Side-chain swaps in a minibinder against a C39 family peptidase

The target was a C39 family peptidase from Chloroflexota: MPNVLLPVPHFEQSRDGYCLPACVQMVLASFWGNQYNEATLAKILATKQYGTPIYNAKRLQQEGYQVVVSSLTKAQLESCLVEEQPVITRVWTAMLNYWDTETSHVVVVVGCNETAVFLNDPSLSAAPQMVVWDAFLAAWAEYDETAVILSKI

The starting design was a helical minibinder of 74 residues: DDDDLNPKGDENLSPLTRFYLRQIRRVIRIAKRKGSRRVVRKGRRVIRLVREAGLSDYIVRKLAKYLTRLAARL

Modelled complex:
Amino acid sequence: MPNVLLPVPHFEQSRDGYCLPACVQMVLASFWGNQYNEATLAKILATKQYGTPIYNAKRLQQEGYQVVVSSLTKAQLESCLVEEQPVITRVWTAMLNYWDTETSHVVVVVGCNETAVFLNDPSLSAAPQMVVWDAFLAAWAEYDETAVILSKI
Amino acid sequence: DDDDLNPKGDENLSPLTRFYLRQIRRVIRIAKRKGSRRVVRKGRRVIRLVREAGLSDYIVRKLAKYLTRLAARL
């Protein structure tokens, strides 16, 4: 079981519906510095007032990134973290200990240990949030363990 | 397909978790009658996750409550 915490810069989303642009901004900044501001990412991702489908992350291929949008296993998520790759995940917030409402949301997995995952959640100013594994797995399973992995071509 | 609806696979789960899985199976049957493929898929995925990952009774309860609310809106 890995014990990993990646130094991913945290960015709080500026408005409802912008969780995917904020997560993309965090991951891009962790590897390549500030490439785009949130508003520019929202345009690239075709973000709407009501949110952004996670599959729209594929639009970053137009900007020269390799984008994988796929279902992962827990073991594959852990392997990504060991390889120093933060992972954007779609989650249902009802299972997360620090959320008091239920909605579809997007967060960056930035680390884990034997008992928990660490999330940069763009809905909060504080990061990371610690979530026990079984709660995260339940939240993630709601959306078929969907993840986004960004790298450069 | 319907293995998720068969409680035979639940024998190693706690009595409380087995109770909540019965509630989830009821939700799936309602969703099938109402034609909601989305709720059927959610219910089946939850059952598989509970069997495979060994979720706490607390998390299983939250999942059962959530799915019951979805079914009530059908």
């Amino acid at each position: 079981m890995p014990n990993v915490l990646l130094p991913v810069p945290h960015f709080e989303q500026s408005r409802d519906g912008y969780c995917l642009p904020a997560c993309v901004q965090m991951v891009l900044a962790s590897f390549w510095g500030n490439q785009y501001n949130e508003a520019t990412l929202a345009k690239i991702l075709a973000t709407k007032q009501y949110g952004t489908p996670i599959y729209n992350a594929k639009r970053l291929q137009q900007e020269g990134y390799q984008v994988v949008v796929s279902s992962l296993t827990k073991a594959q998520l852990e392997s990504c973290l060991v390889e120093e790759q933060p992972v954007i995940t779609r989650v249902w917030t009802a299972m997360l200990n620090y959320w008091d409402t239920e909605t579809s949301h997007v967060v960056v997995v930035v680390g884990c240990n034997e008992t928990a995952v660490f999330l940069n959640d763009p809905s909060l100013s504080a990061a990371p949030q610690m979530v026990v594994w079984d709660a995260f797995l339940a939240a993630w399973a709601e959306y078929d363990e969907t993840a986004v992995i960004l790298s450069k071509i | 397909d319907d293995d998720d609806l068969n409680p035979k696979g639940d024998e190693n789960l706690s009595p409380l978790t087995r109770f909540y899985l019965r509630q989830i199976r009821r939700v799936i049957r309602i969703a099938k009658r109402k034609g909601s493929r989305r709720v059927v898929r959610k219910g089946r995925r939850v059952i598989r996750l509970v069997r495979e990952a060994g979720l706490s009774d607390y998390i299983v309860r939250k999942l059962a409550k959530y799915l019951t609310r979805l079914a009530a809106r059908l």

The site considered here comprised the target's nonpolar and aromatic residues W92, A94, M95, V132, A135, L137, A138, A141 and Y143, the acidic E102, D134, E142, D144 and E145, and the basic K74. All structures and binding effects described here were predicted by computation, not measured. Each mutant was made from the best design so far, called the template.

The first mutant, L55F/Y66H, altered a binder loop and helix 4. The old residues had no assignable contacts, since the starting design could not be placed reliably on the target. Compared with that design, its predicted binding was better, and it became the template. F55 lay against target D134, L137 and A138, while H66 met target W92 and E142 and hydrogen-bonded to the latter. Either the larger nonpolar surface or the hydrogen bond could have settled the binder.

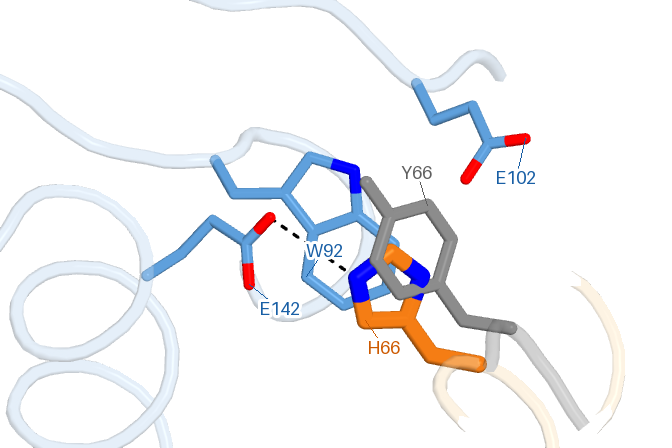
Y66H, with the old side chain in gray, the new in orange, and target W92, E102 and E142 in blue. In every panel, a dashed line is a polar contact in that particular model; a bond that most other predictions lack is treated as absent in the text.

R41L/I59H replaced a helix 3 arginine that formed a salt bridge with target D144 and a helix 4 isoleucine resting on target D134 and A135. The change was predicted to hurt binding severely, and no dependable binding geometry remained. Removing a charge pair and putting a polar ring into a packed position were both plausible causes.

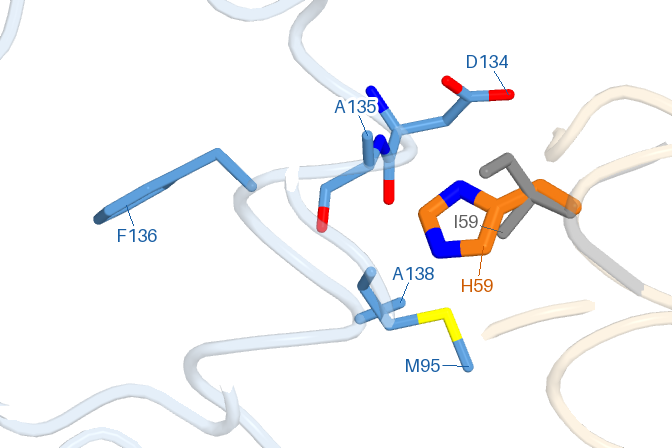
I59H, overlaid on the template's pose, near target M95, D134, A135 and A138.

In K42D/K62F, the first lysine had paired with target E142 and hydrogen-bonded to its backbone; the second had lain along target M95 and bonded to the backbone of A94. If these swaps were made, binding would probably be badly compromised. The binder's placement became uncertain. Aspartate would be expected to repel E142, and a phenylalanine side chain cannot donate a hydrogen bond.

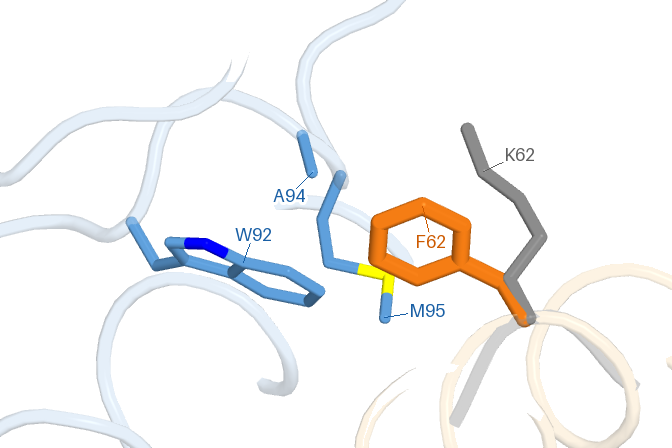
K62F, overlaid on the template's pose, with target W92, A94 and M95.

R41K/L49F changed the partner of target D144 and a helix 3 leucine that grazed target L137 and A141. Judged against the template, it conferred greatly diminished predicted binding. No convincing complex emerged, although the charge was conserved. Lysine may have lacked arginine's reach, or phenylalanine may have crowded the interface.

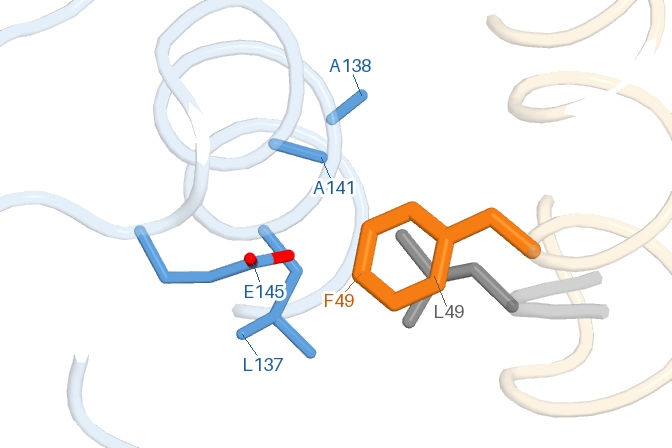
L49F beside target L137, A138, A141 and E145.

I59L altered only the residue seated on target D134 and A135. Its computed binding was far worse than the template's, and the binder lost its defined position. Because leucine and isoleucine are isomers, this suggested that the spot depended on side-chain shape as well as hydrophobicity.

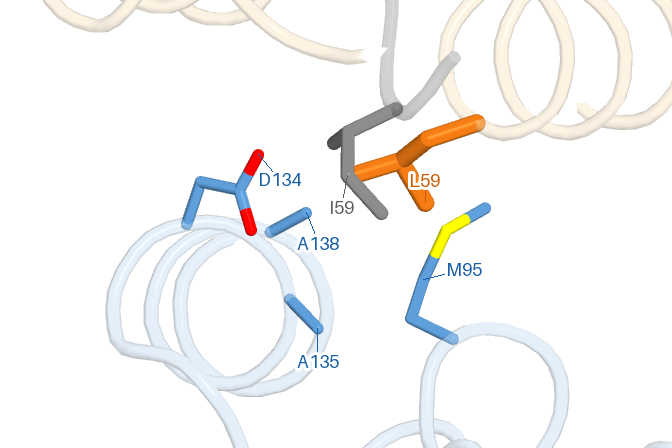
I59L among target M95, D134, A135 and A138.

R73M, near the end of helix 4, replaced an arginine with no lasting target contact. The swap was roughly neutral for predicted binding and was not kept. Methionine also stayed free of the target, as would suit a peripheral position, although binder L49 now packed against target L137.

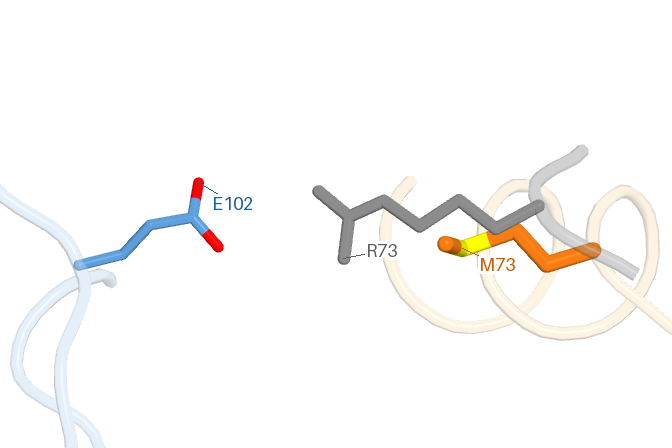
R73M shown with target E102.

L63F/R69K exchanged two helix 4 residues, a leucine lying on target M95 and A138 and an arginine paired with target E102. With these swaps, binding would probably be much weaker. The mutant could not be positioned with confidence. The ring may have been too bulky against the target's helices, though the shorter lysine could also have contributed.

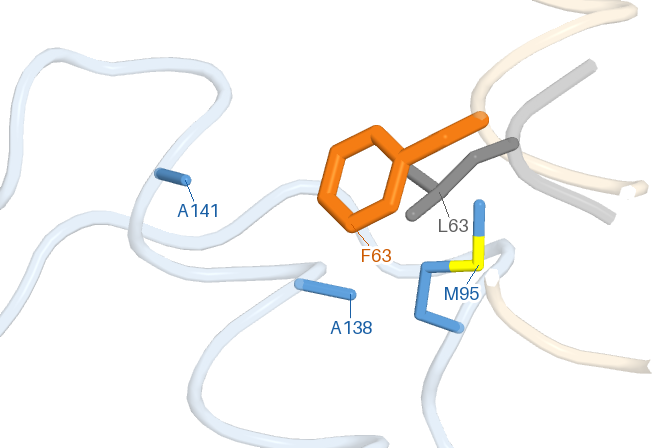
L63F near target M95, A138 and A141.

G54R added a side chain at a loop position that made no stable contact with the target. Relative to the template, it conferred improved predicted binding and was carried forward. The arginine found no steady partner either, so contacts did not explain the gain. A stiffer loop or long-range attraction to the acidic site was possible.

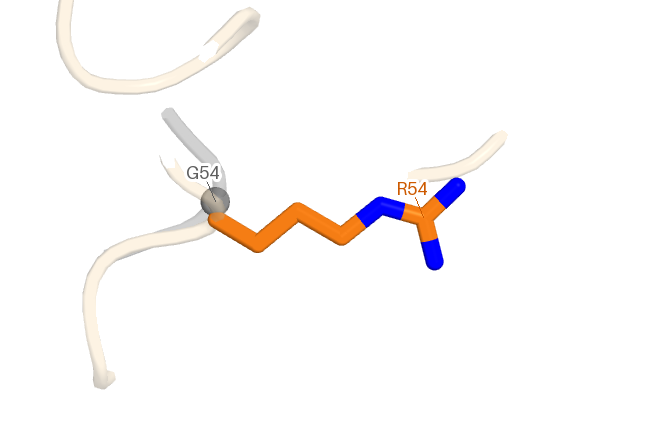
G54R, with no target residue close enough to draw.

A53H/L70K replaced a helix 3 alanine that brushed target L137 and a helix 4 leucine without a regular target partner. Its modelled binding was judged better, and both swaps entered the template. H53 packed against target K74 and L137, and K70 formed a salt bridge with target E142. Each extended the interface, so either might have supplied the gain.

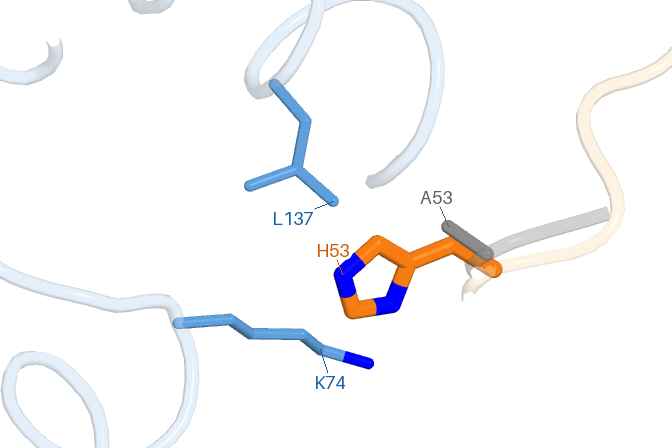
A53H beside target K74 and L137.

F55Q/K62N removed the ring covering target D134, L137 and A138 and shortened the lysine that reached target A94 and M95. The change was computed to hurt binding greatly, leaving no reliable complex. Glutamine probably covered the nonpolar patch poorly, and asparagine may have fallen short of the target backbone.

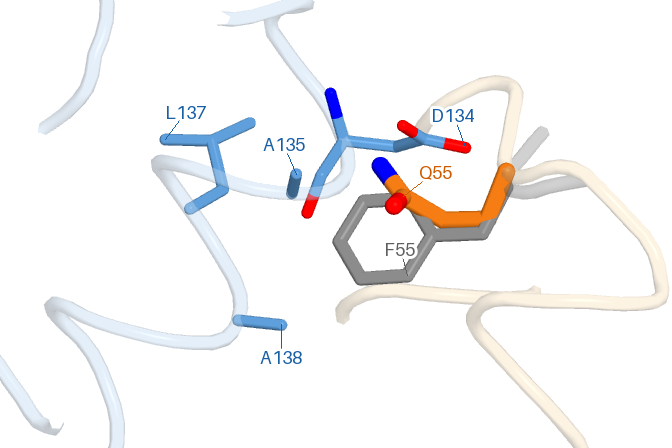
F55Q, overlaid on the template's pose, with target D134, A135, L137 and A138.

R41N/F55H replaced the arginine bridging to target D144 and the same loop phenylalanine. Were it made, binding would likely be heavily compromised. Its contacts could not be assigned with confidence. The smaller, more polar ring may have packed less well, but the loss of charge at position 41 was an equally reasonable explanation.

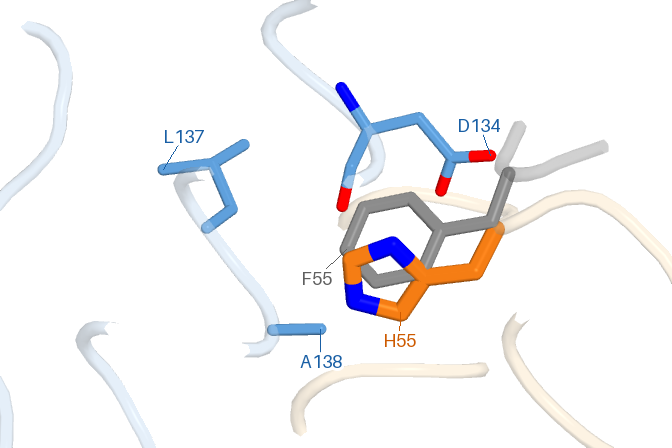
F55H near target D134, L137 and A138.

F55Y/I59Y put tyrosines in place of the residues that together covered target D134, A135, L137 and A138. Against the template, it conferred far poorer predicted binding, with no settled orientation. Since position 59 had not tolerated even leucine, tyrosine there was a likely cause; the effect of the hydroxyl at 55 remained unresolved.

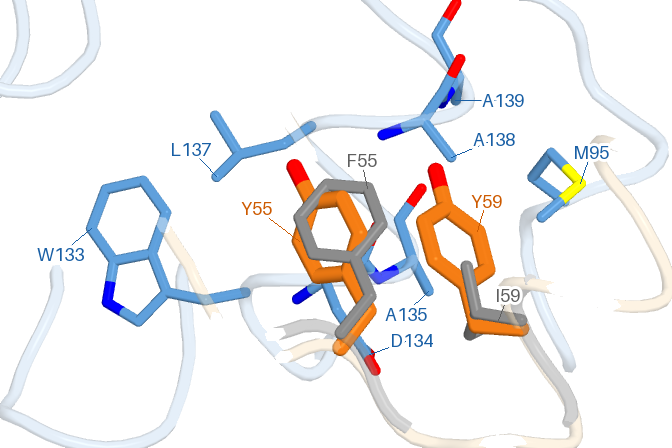
F55Y/I59Y, overlaid on the template's pose, near target M95, D134, A135, L137 and A138.

H66K/R69M changed the histidine held against target W92 and E142, and an arginine that in this template only skimmed target E102. Its predicted binding was judged far worse. Yet K66 still packed against W92 and E142 and formed a salt bridge with the latter, while M69 had no persistent contact. These contacts did not readily explain so large a loss, which might have reflected the missing ring or the missing charge at 69.

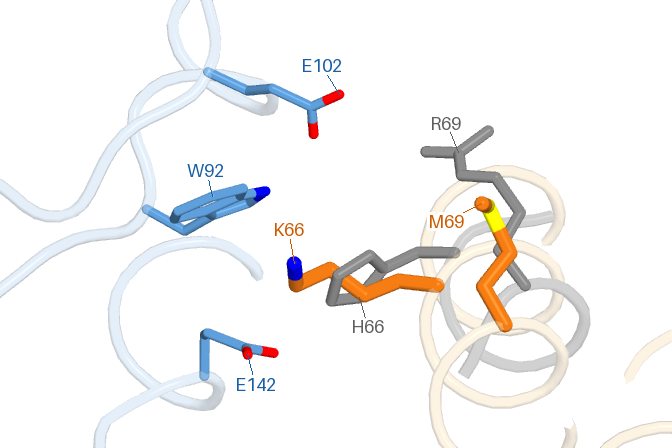
H66K/R69M with target W92, E102 and E142.

Y58R/R61E altered two helix 4 residues, neither in steady contact with the target. The change helped predicted binding and was retained. The new residues did not engage the target either, leaving the gain unexplained by contacts. Opposite charges about a turn apart might have stabilized the helix.

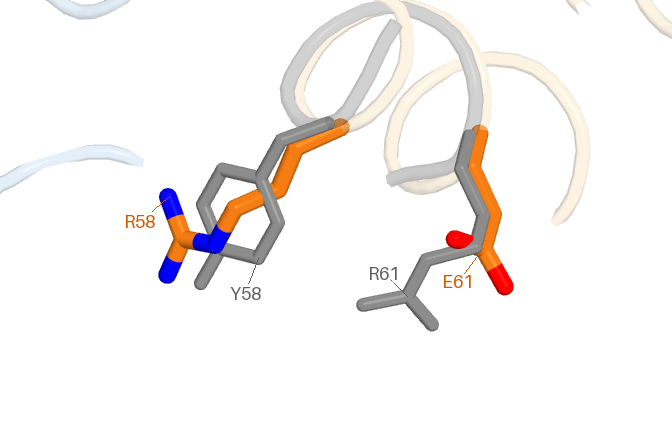
Y58R/R61E, with no target residue near enough to show.

F19K/S56R replaced a helix 2 phenylalanine lacking stable target contacts and a loop serine that hydrogen-bonded to target D134 through both backbone and side chain. If these swaps were made, binding would probably improve, and the mutant became the template. R56 kept the backbone bond, formed a salt bridge with D134 and lay against target V132 and D134, whereas K19 stayed unengaged. This pointed to R56, although the swaps were not tested separately.

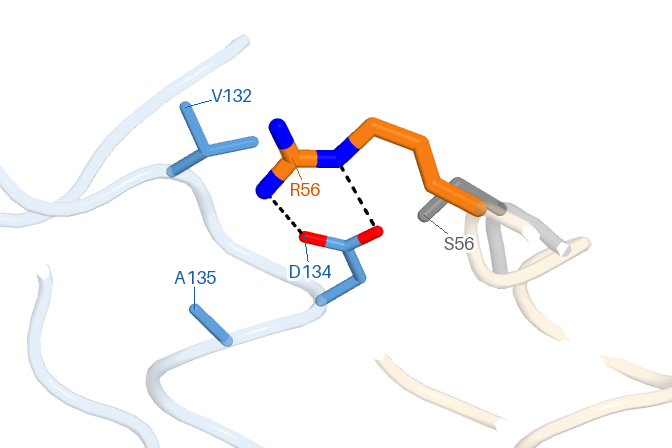
S56R beside target V132, D134 and A135.

H66I removed only the ring that packed against target W92 and hydrogen-bonded to target E142. Judged against the template, it conferred diminished predicted binding and was dropped. Isoleucine made merely glancing contact with target W92, M95 and E142, and binder K42 lost its salt bridge to E142. A compact polar ring appeared to suit this mixed aromatic and acidic spot.

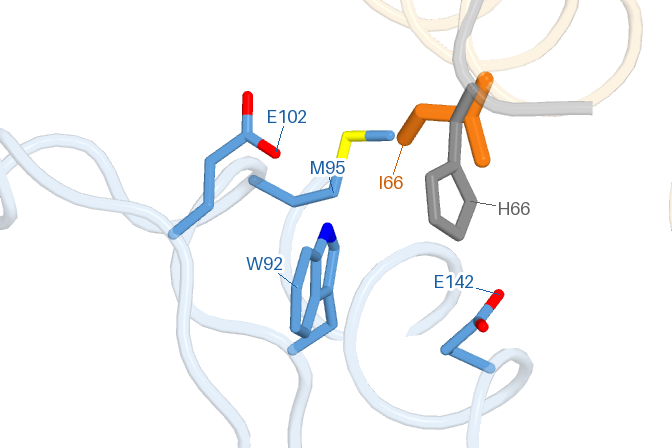
H66I among target W92, M95, E102 and E142.

The best design overall, predicted to bind far better than the start and with a confidently modelled interface, carried F19K/A53H/G54R/L55F/S56R/Y58R/R61E/Y66H/L70K: DDDDLNPKGDENLSPLTRKYLRQIRRVIRIAKRKGSRRVVRKGRRVIRLVREHRFRDRIVEKLAKHLTRKAARL

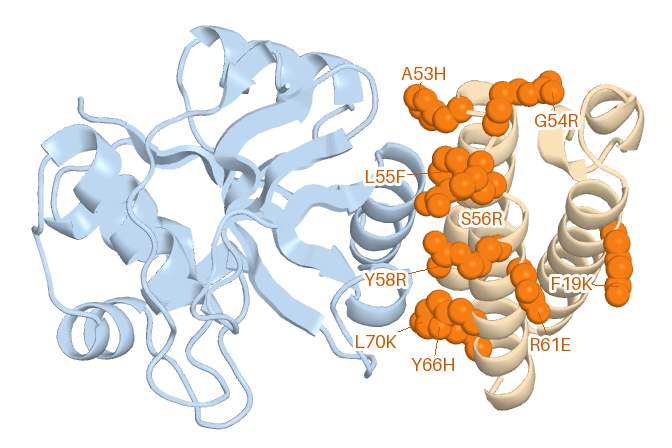
The final complex, with the target in pale blue, the binder in pale orange and side chains differing from the start as orange spheres.

Taken together, the predictions favored a closely fitted nonpolar centre, with binder F55, I59 and L63 covering target M95 and the helix from D134 to A138. The evidence was most direct for isoleucine at 59. Beside this centre they favored histidine at 66 against target W92 and E142, histidine at 53 against target K74 and L137, and a long hydrogen-bond donor, K62, reaching the backbone of target A94.

Around these, the predictions favored basic binder residues facing the target's acids: R41 with D144, K42 and K70 with E142, R45 (never varied) with E145, R56 with D134, and R69 with E102. They disfavored altered branching at 59 and isoleucine at 66. On the weaker evidence of paired swaps, they also disfavored polar or bulkier residues in the centre, and shortening, neutralizing or reversing the basic side chains at the interface.